A protein surface that mixes oily side chains with charged ones poses a double problem: a binder has to cover the former without cutting the latter off from water or an opposite charge. The site considered here was such a patch, spread over helices, strands and loops of an ImmA/IrrE family metallo-endopeptidase from Microbacteriaceae. Every structure and outcome below was computed, and none was checked by experiment.

Target sequence: MLELLRLASERGVTVHACHLPGDMLGCYEPGAERIWFDLRLTPHERRSVIAHELGHHHYGHRESTPRNERLANRYAARLLIDPEEYAQAERLYSEAEAIADELRVTVKIIESYRTLCLGPESMLRSA

The starting design was an 86-residue minibinder: NSIPYIVFDADKLLKNSEDLENAIEVFAEVFEELSNLEEMKGIVITGVAKSILEFIDHVKEYFKDDPEQLKKLEEYKKYVKEKLAQ

Each round made an edit to the template, meaning the best design up to that point. The starting design could not be placed on the target with confidence, so its residues had no dependable contacts.

Round 1 tried H58F, exchanging a polar ring in the binder's fourth helix for a hydrophobic one. With H58F in place, the binder was predicted to underperform the template. Its position on the target remained uncertain, and no contact could account for the decline.

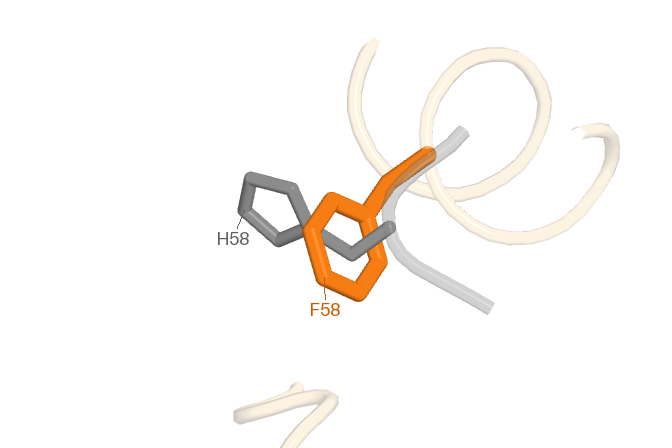
The H58F edit, with the old side chain in gray and the new one in orange; target residues, blue in these close-ups, lie too far away to be drawn. Here and below, any dashes link polar atoms that lie close in one sampled model; the discussion ignores those that don't recur across predictions.

Round 2 tried I3K, which put a positive charge in place of a branched hydrocarbon in the binder's N-terminal loop. The binder was expected to bind less tightly. No reliable arrangement of the two chains emerged to show why.

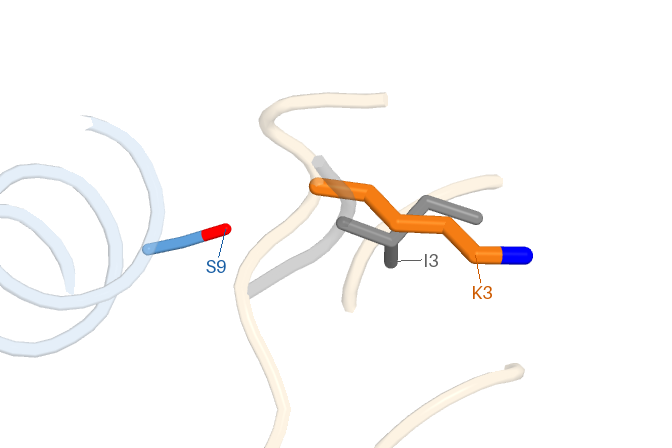
The I3K edit, with the target's Ser9.

Round 3 tried N22Q in the binder's second helix, keeping the amide and lengthening its reach by one carbon. The prediction was that this binder would likely bind the target worse. With its docking unresolved, even so modest a change could not be interpreted.

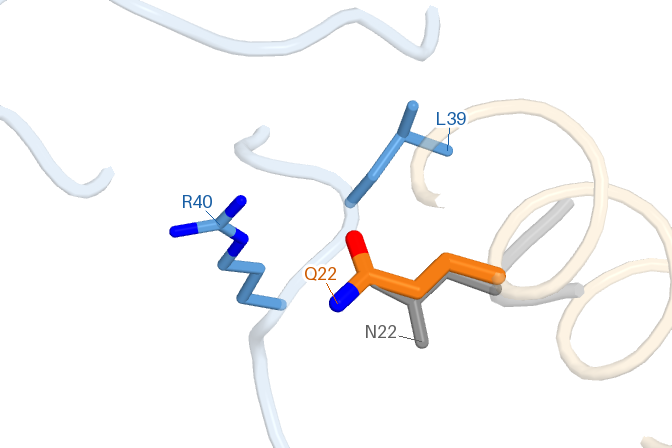
The N22Q edit, with the target's Leu39 and Arg40.

Round 4 tried E29V, replacing an acid on the same helix with a small hydrophobic group. In the model, the variant appeared to fall short of the template, and it had no settled placement. Valine both removes a charge and suits helices poorly, so either effect might have contributed.

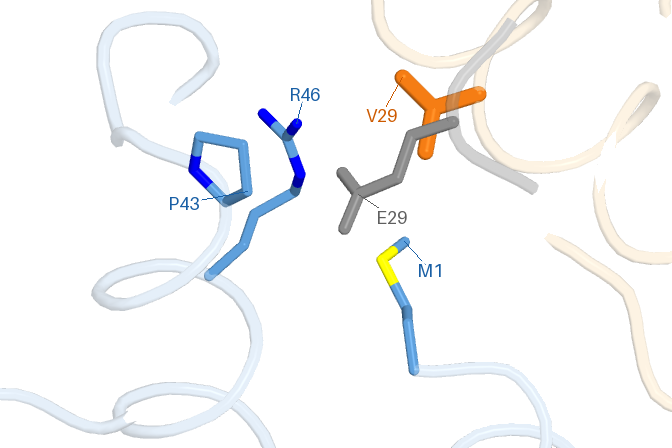
The E29V edit, with the target's Met1, Pro43 and Arg46.

Round 5 tried E29I, a larger hydrophobic substitute for that glutamate. Weaker binding was expected, again without a trustworthy complex. Isoleucine shares valine's lack of charge and its branching near the backbone, so the two explanations could not be separated.

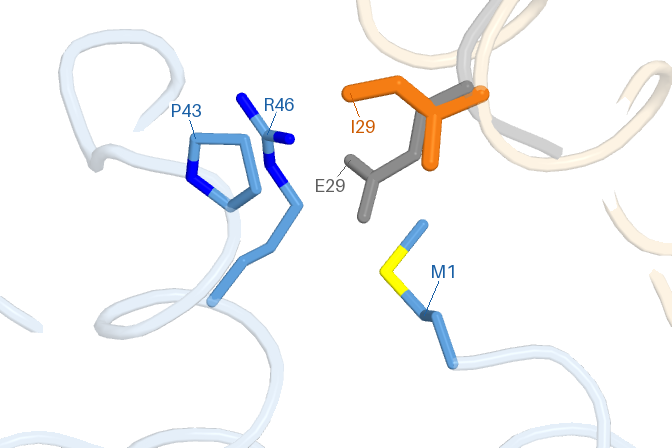
The E29I edit, with the target's Met1, Pro43 and Arg46.

Round 6 tried F8L, trading an aromatic ring in the binder's first strand for a smaller aliphatic side chain. Given F8L, the binder was predicted to bind the target worse. The two chains still had no well-defined fit, which left the cause open.

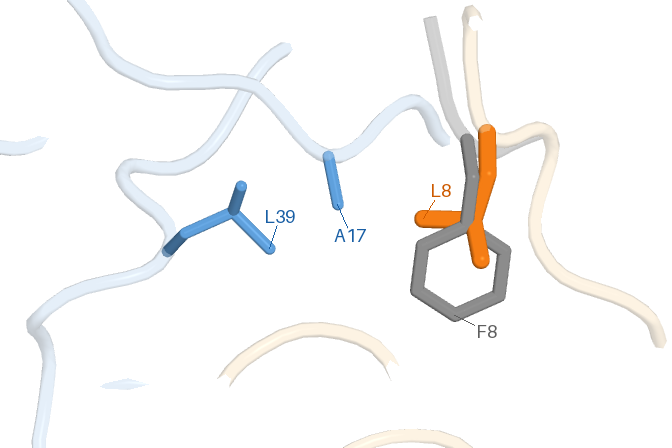
The F8L edit, with the target's Ala17 and Leu39.

Round 7 tried D9L at the next strand position, swapping a short acid for a hydrophobic residue. The variant trailed the template in the prediction. The added oily surface did not anchor it anywhere convincing, and there were no contacts to explain the result.

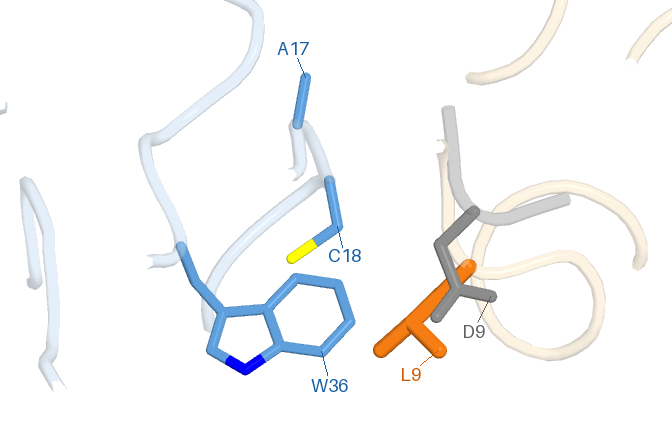
The D9L edit, with the target's Ala17, Cys18 and Trp36.

Round 8 tried V30P within the binder's second helix. With V30P, the binder was expected to hold the target less tightly, and its placement stayed in doubt. Proline lacks the backbone NH that a helix uses for hydrogen bonding, so it may have distorted this segment.

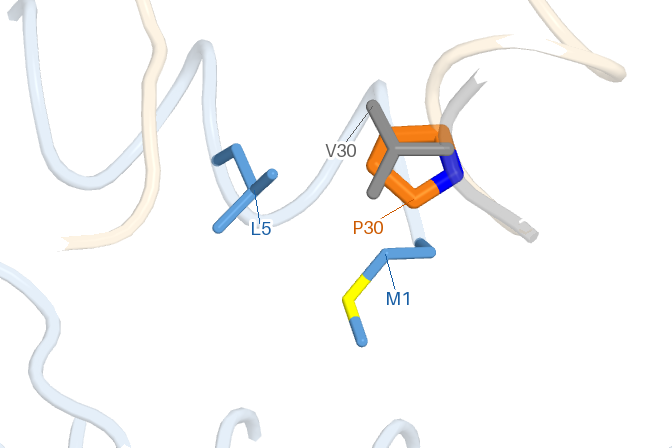
The V30P edit, with the target's Met1 and Leu5.

Round 9 tried N36S, shortening a polar side chain in the loop after the second helix. The model indicated that this binder would likely bind the target better, and it became the template. The complex now had a credible arrangement, although the binder's Ser36 made no lasting contact with the target. The benefit was presumably indirect, perhaps through the shape of the loop.

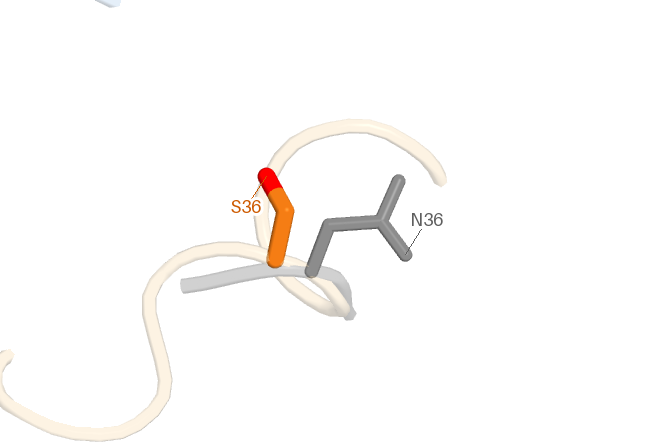
The N36S edit, with no target residue near enough to be drawn.

Round 10 tried I3V on that template, where the backbone of the binder's Ile3 hydrogen-bonded to the target's Ser9. With I3V in place, the binder was predicted to underperform, and its docking became uncertain. Valine can make the same backbone bond, so that contact did not explain the loss. Since lysine had also fared worse, isoleucine's particular bulk may have helped position the loop.

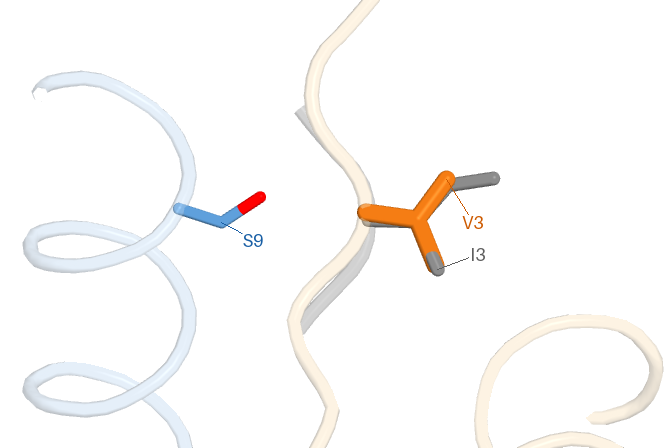
The I3V edit, with the target's Ser9.

Round 11 tried E29D. The binder's Glu29 lay against the target's Met1 and formed a salt bridge with its Arg46. The aspartate variant was expected to bind less tightly and could no longer be placed reliably. Together with valine and isoleucine, this suggested a need for both charge and reach: those two lacked the acid, while aspartate held it one carbon closer to the backbone. All three also favor helices less than glutamate does.

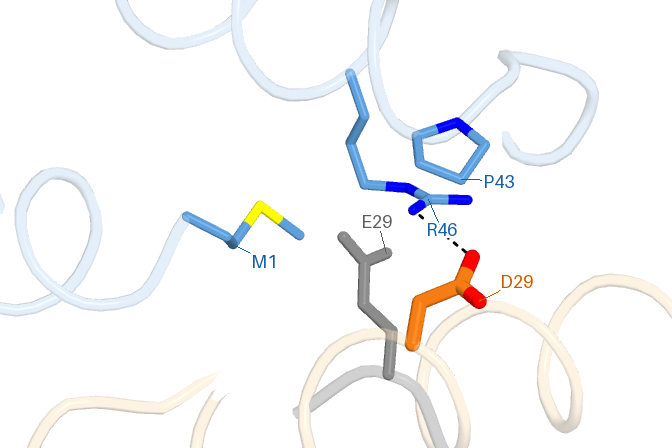
The E29D edit, with the target's Met1, Pro43 and Arg46.

Round 12 tried I6R in the binder's first strand, where Ile6 rested against the target's Phe37. Given arginine there, the binder was predicted to bind far worse, and no dependable complex remained. A long, charged side chain was probably a poor partner for this hydrophobic spot, since burying it would strip away water it needs.

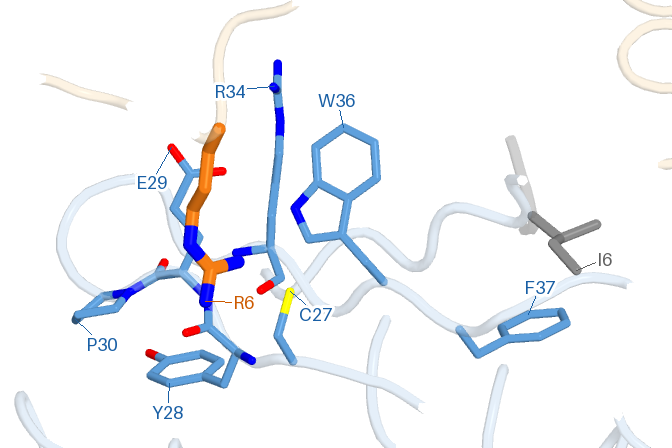
The I6R variant laid onto the earlier design's pose, with target residues including Tyr28, Arg34, Trp36 and Phe37.

Round 13 tried V26F. The binder's Val26, on the second helix, sat against the target's Arg46. The modelled variant fell far behind the template and lost its defined position on the target. The edit kept the side chain hydrophobic but made it much larger, so the ring likely crowded a space where the helix had to lie close.

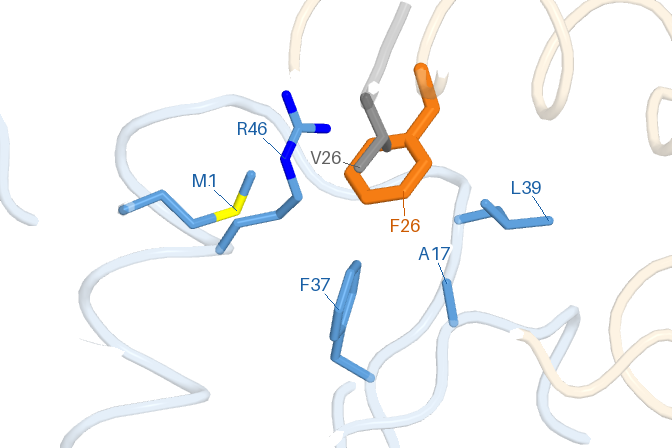
The V26F variant laid onto the earlier design's pose, with the target's Met1, Ala17, Phe37, Leu39 and Arg46.

Round 14 tried V48S, making a hydrophobic loop residue small and polar. The binder's Val48 had no persistent contact with the target. With V48S, the binder was expected to bind far more tightly, and this design, N36S/V48S, became the template.

Ser48 did not engage the target either, but the interface shifted. The binder's Tyr5 now met the target's Thr14, and its Ile6 and Val30 closed on the target's Leu5. In exchange, the binder's Asp9 gave up a backbone hydrogen bond with the target's Ala17 and its contact with Trp36, and the binder's Lys12 left the target's Cys18. A changed loop conformation may have let the binder settle around Leu5, though the contacts did not show how the effect was transmitted.

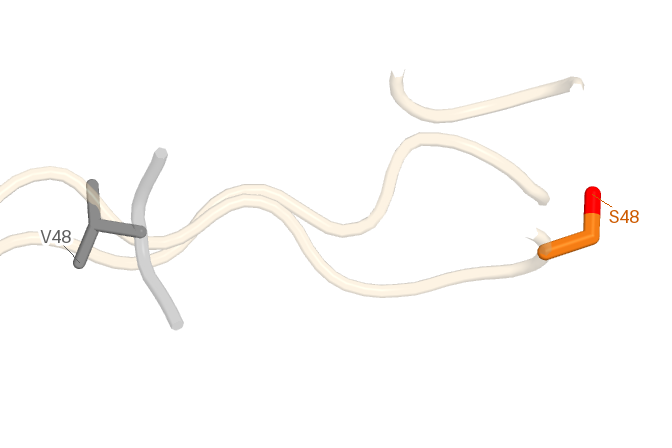
The V48S edit, with the old binder laid onto the new pose and no target residue near enough to be drawn.

Round 15 tried F8L on the updated template, in which the binder's Phe8 lay against the target's Ala17. The prediction was that it would bind about as well, so the template was kept. Leu8 only grazed Ala17. The binder's Ile3 picked up the target's Ser9 and Gly12, and its Pro4 moved from Leu2 to Thr14, while its Ser2 let go of Arg6 and Glu10. The same edit had been unfavorable in round 6, so the ring's value apparently depended on the rest of the design.

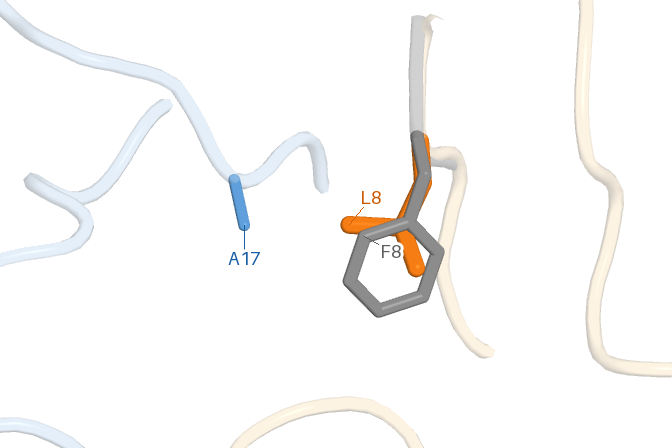
The F8L edit, with the target's Ala17.

Round 16 tried I6L, moving the branch point of a binder side chain that now touched the target's Leu5 and Phe37. The variant was predicted to roughly match the template, which stayed in place. Leu6 kept both partners. The binder's Tyr5 gained the target's Leu5 and Ser9, its Pro4 again traded Leu2 for Thr14, and its Ser2 released Arg6 and Glu10. Set beside arginine, leucine suggested that hydrophobic character and moderate size mattered more here than exact shape.

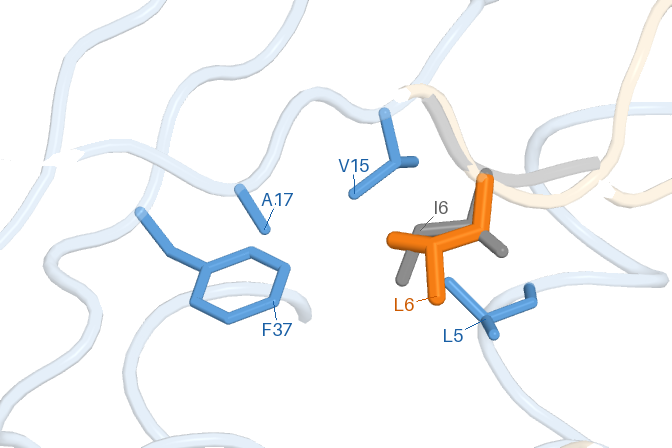
The I6L edit, with the target's Leu5, Val15, Ala17 and Phe37.

Round 17 tried E33F toward the end of the binder's second helix, where Glu33 leaned on the target's Leu2. With E33F, the binder was expected to bind far less tightly, and its placement became unreliable. A leucine neighbor might seem to invite a hydrophobic partner, but glutamate can offer its carbon chain while keeping its charge in water. A rigid, bulky ring may have been unable to fit the same way.

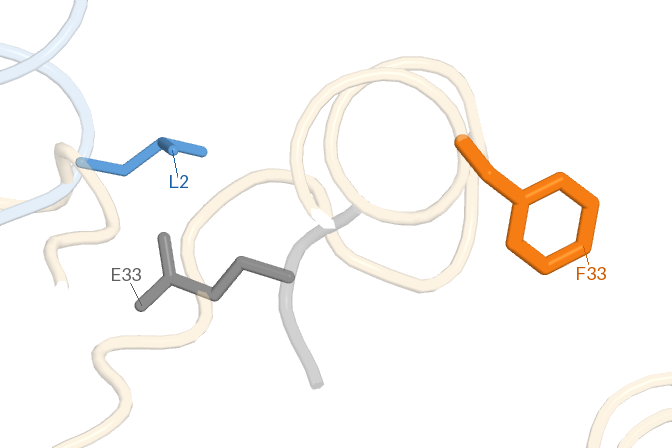
The E33F variant laid onto the earlier design's pose, with the target's Leu2.

Round 18 tried Y5H just before the binder's first strand, where Tyr5 touched the target's Thr14. Given Y5H, the binder was predicted to bind much as before, and the edit was not carried forward. His5 retained the contact with Thr14, which suggested that a smaller ring sufficed and that tyrosine's hydroxyl added little.

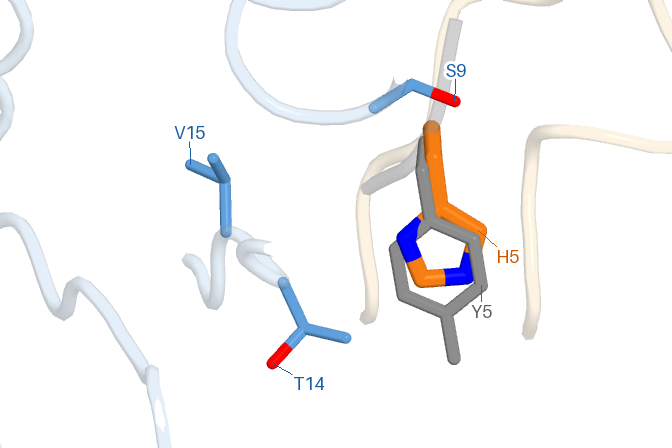
The Y5H edit, with the target's Ser9, Thr14 and Val15.

Round 19 tried S2R. The binder's Ser2 touched the target's Arg6 and Glu10, hydrogen-bonding to the former through its backbone and also to the latter. In the model, the variant appeared about level with the template, which was retained. Arg2 found no stable partner, despite the acid that serine had reached. The binder's Pro4 left the target's Leu2, Leu5 and Arg6, while its Ile3 met Ser9, Gly12 and Thr14. The N-terminal loop seemed able to adopt alternative placements of similar value.

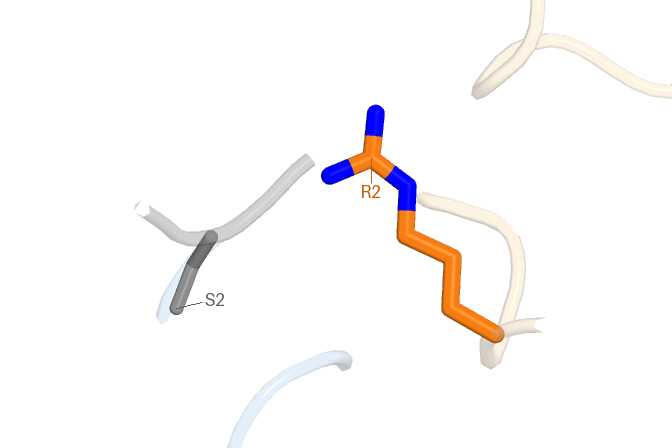
The S2R edit, with the old binder laid onto the new pose and no target residue near enough to be drawn.

The best design overall was N36S/V48S, from round 14, which had a confidently modelled interface and was predicted to bind far better than the start: NSIPYIVFDADKLLKNSEDLENAIEVFAEVFEELSSLEEMKGIVITGSAKSILEFIDHVKEYFKDDPEQLKKLEEYKKYVKEKLAQ

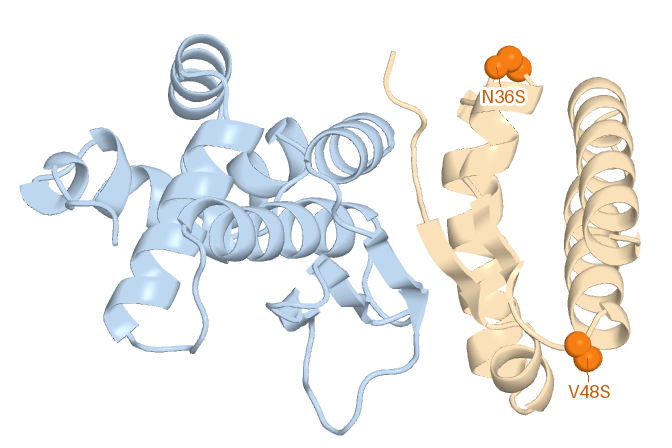
The whole final complex, with the target in pale blue, the binder in pale orange and the side chains changed by N36S/V48S as orange spheres.

The predictions favored a binder that paired a strand with the target and laid a helix alongside it. The backbone of the binder's Val7 hydrogen-bonded to the target's Val15 and Ala17. Around this pairing, the binder's Ile6, Val26 and Val30 covered the target's Leu5 and Phe37, its Asn22 and Ala23 met Leu39, and its Glu33 and Leu34 met Leu2. Polar links completed the site, with salt bridges from the binder's Glu29 to the target's Arg46 and from Glu39 to Arg6, and a hydrogen bond from Asp19 to His19. Several of these positions, including 7, 19 and 39, were never varied, so their roles rested on the modelled structure alone.

On the binder, the predictions favored isoleucine or leucine at position 6, a compact hydrophobic residue at 26, glutamate at 29 and 33, and isoleucine kept at 3. They favored serine at 36 and 48, although neither held the target directly. Positions 2, 5 and 8 tolerated the substitutes tried on the best design, without gain. The edits to avoid were above all arginine at 6 and a bulky ring at 26 or 33, followed by a shortened or uncharged side chain at 29 and proline within the second helix.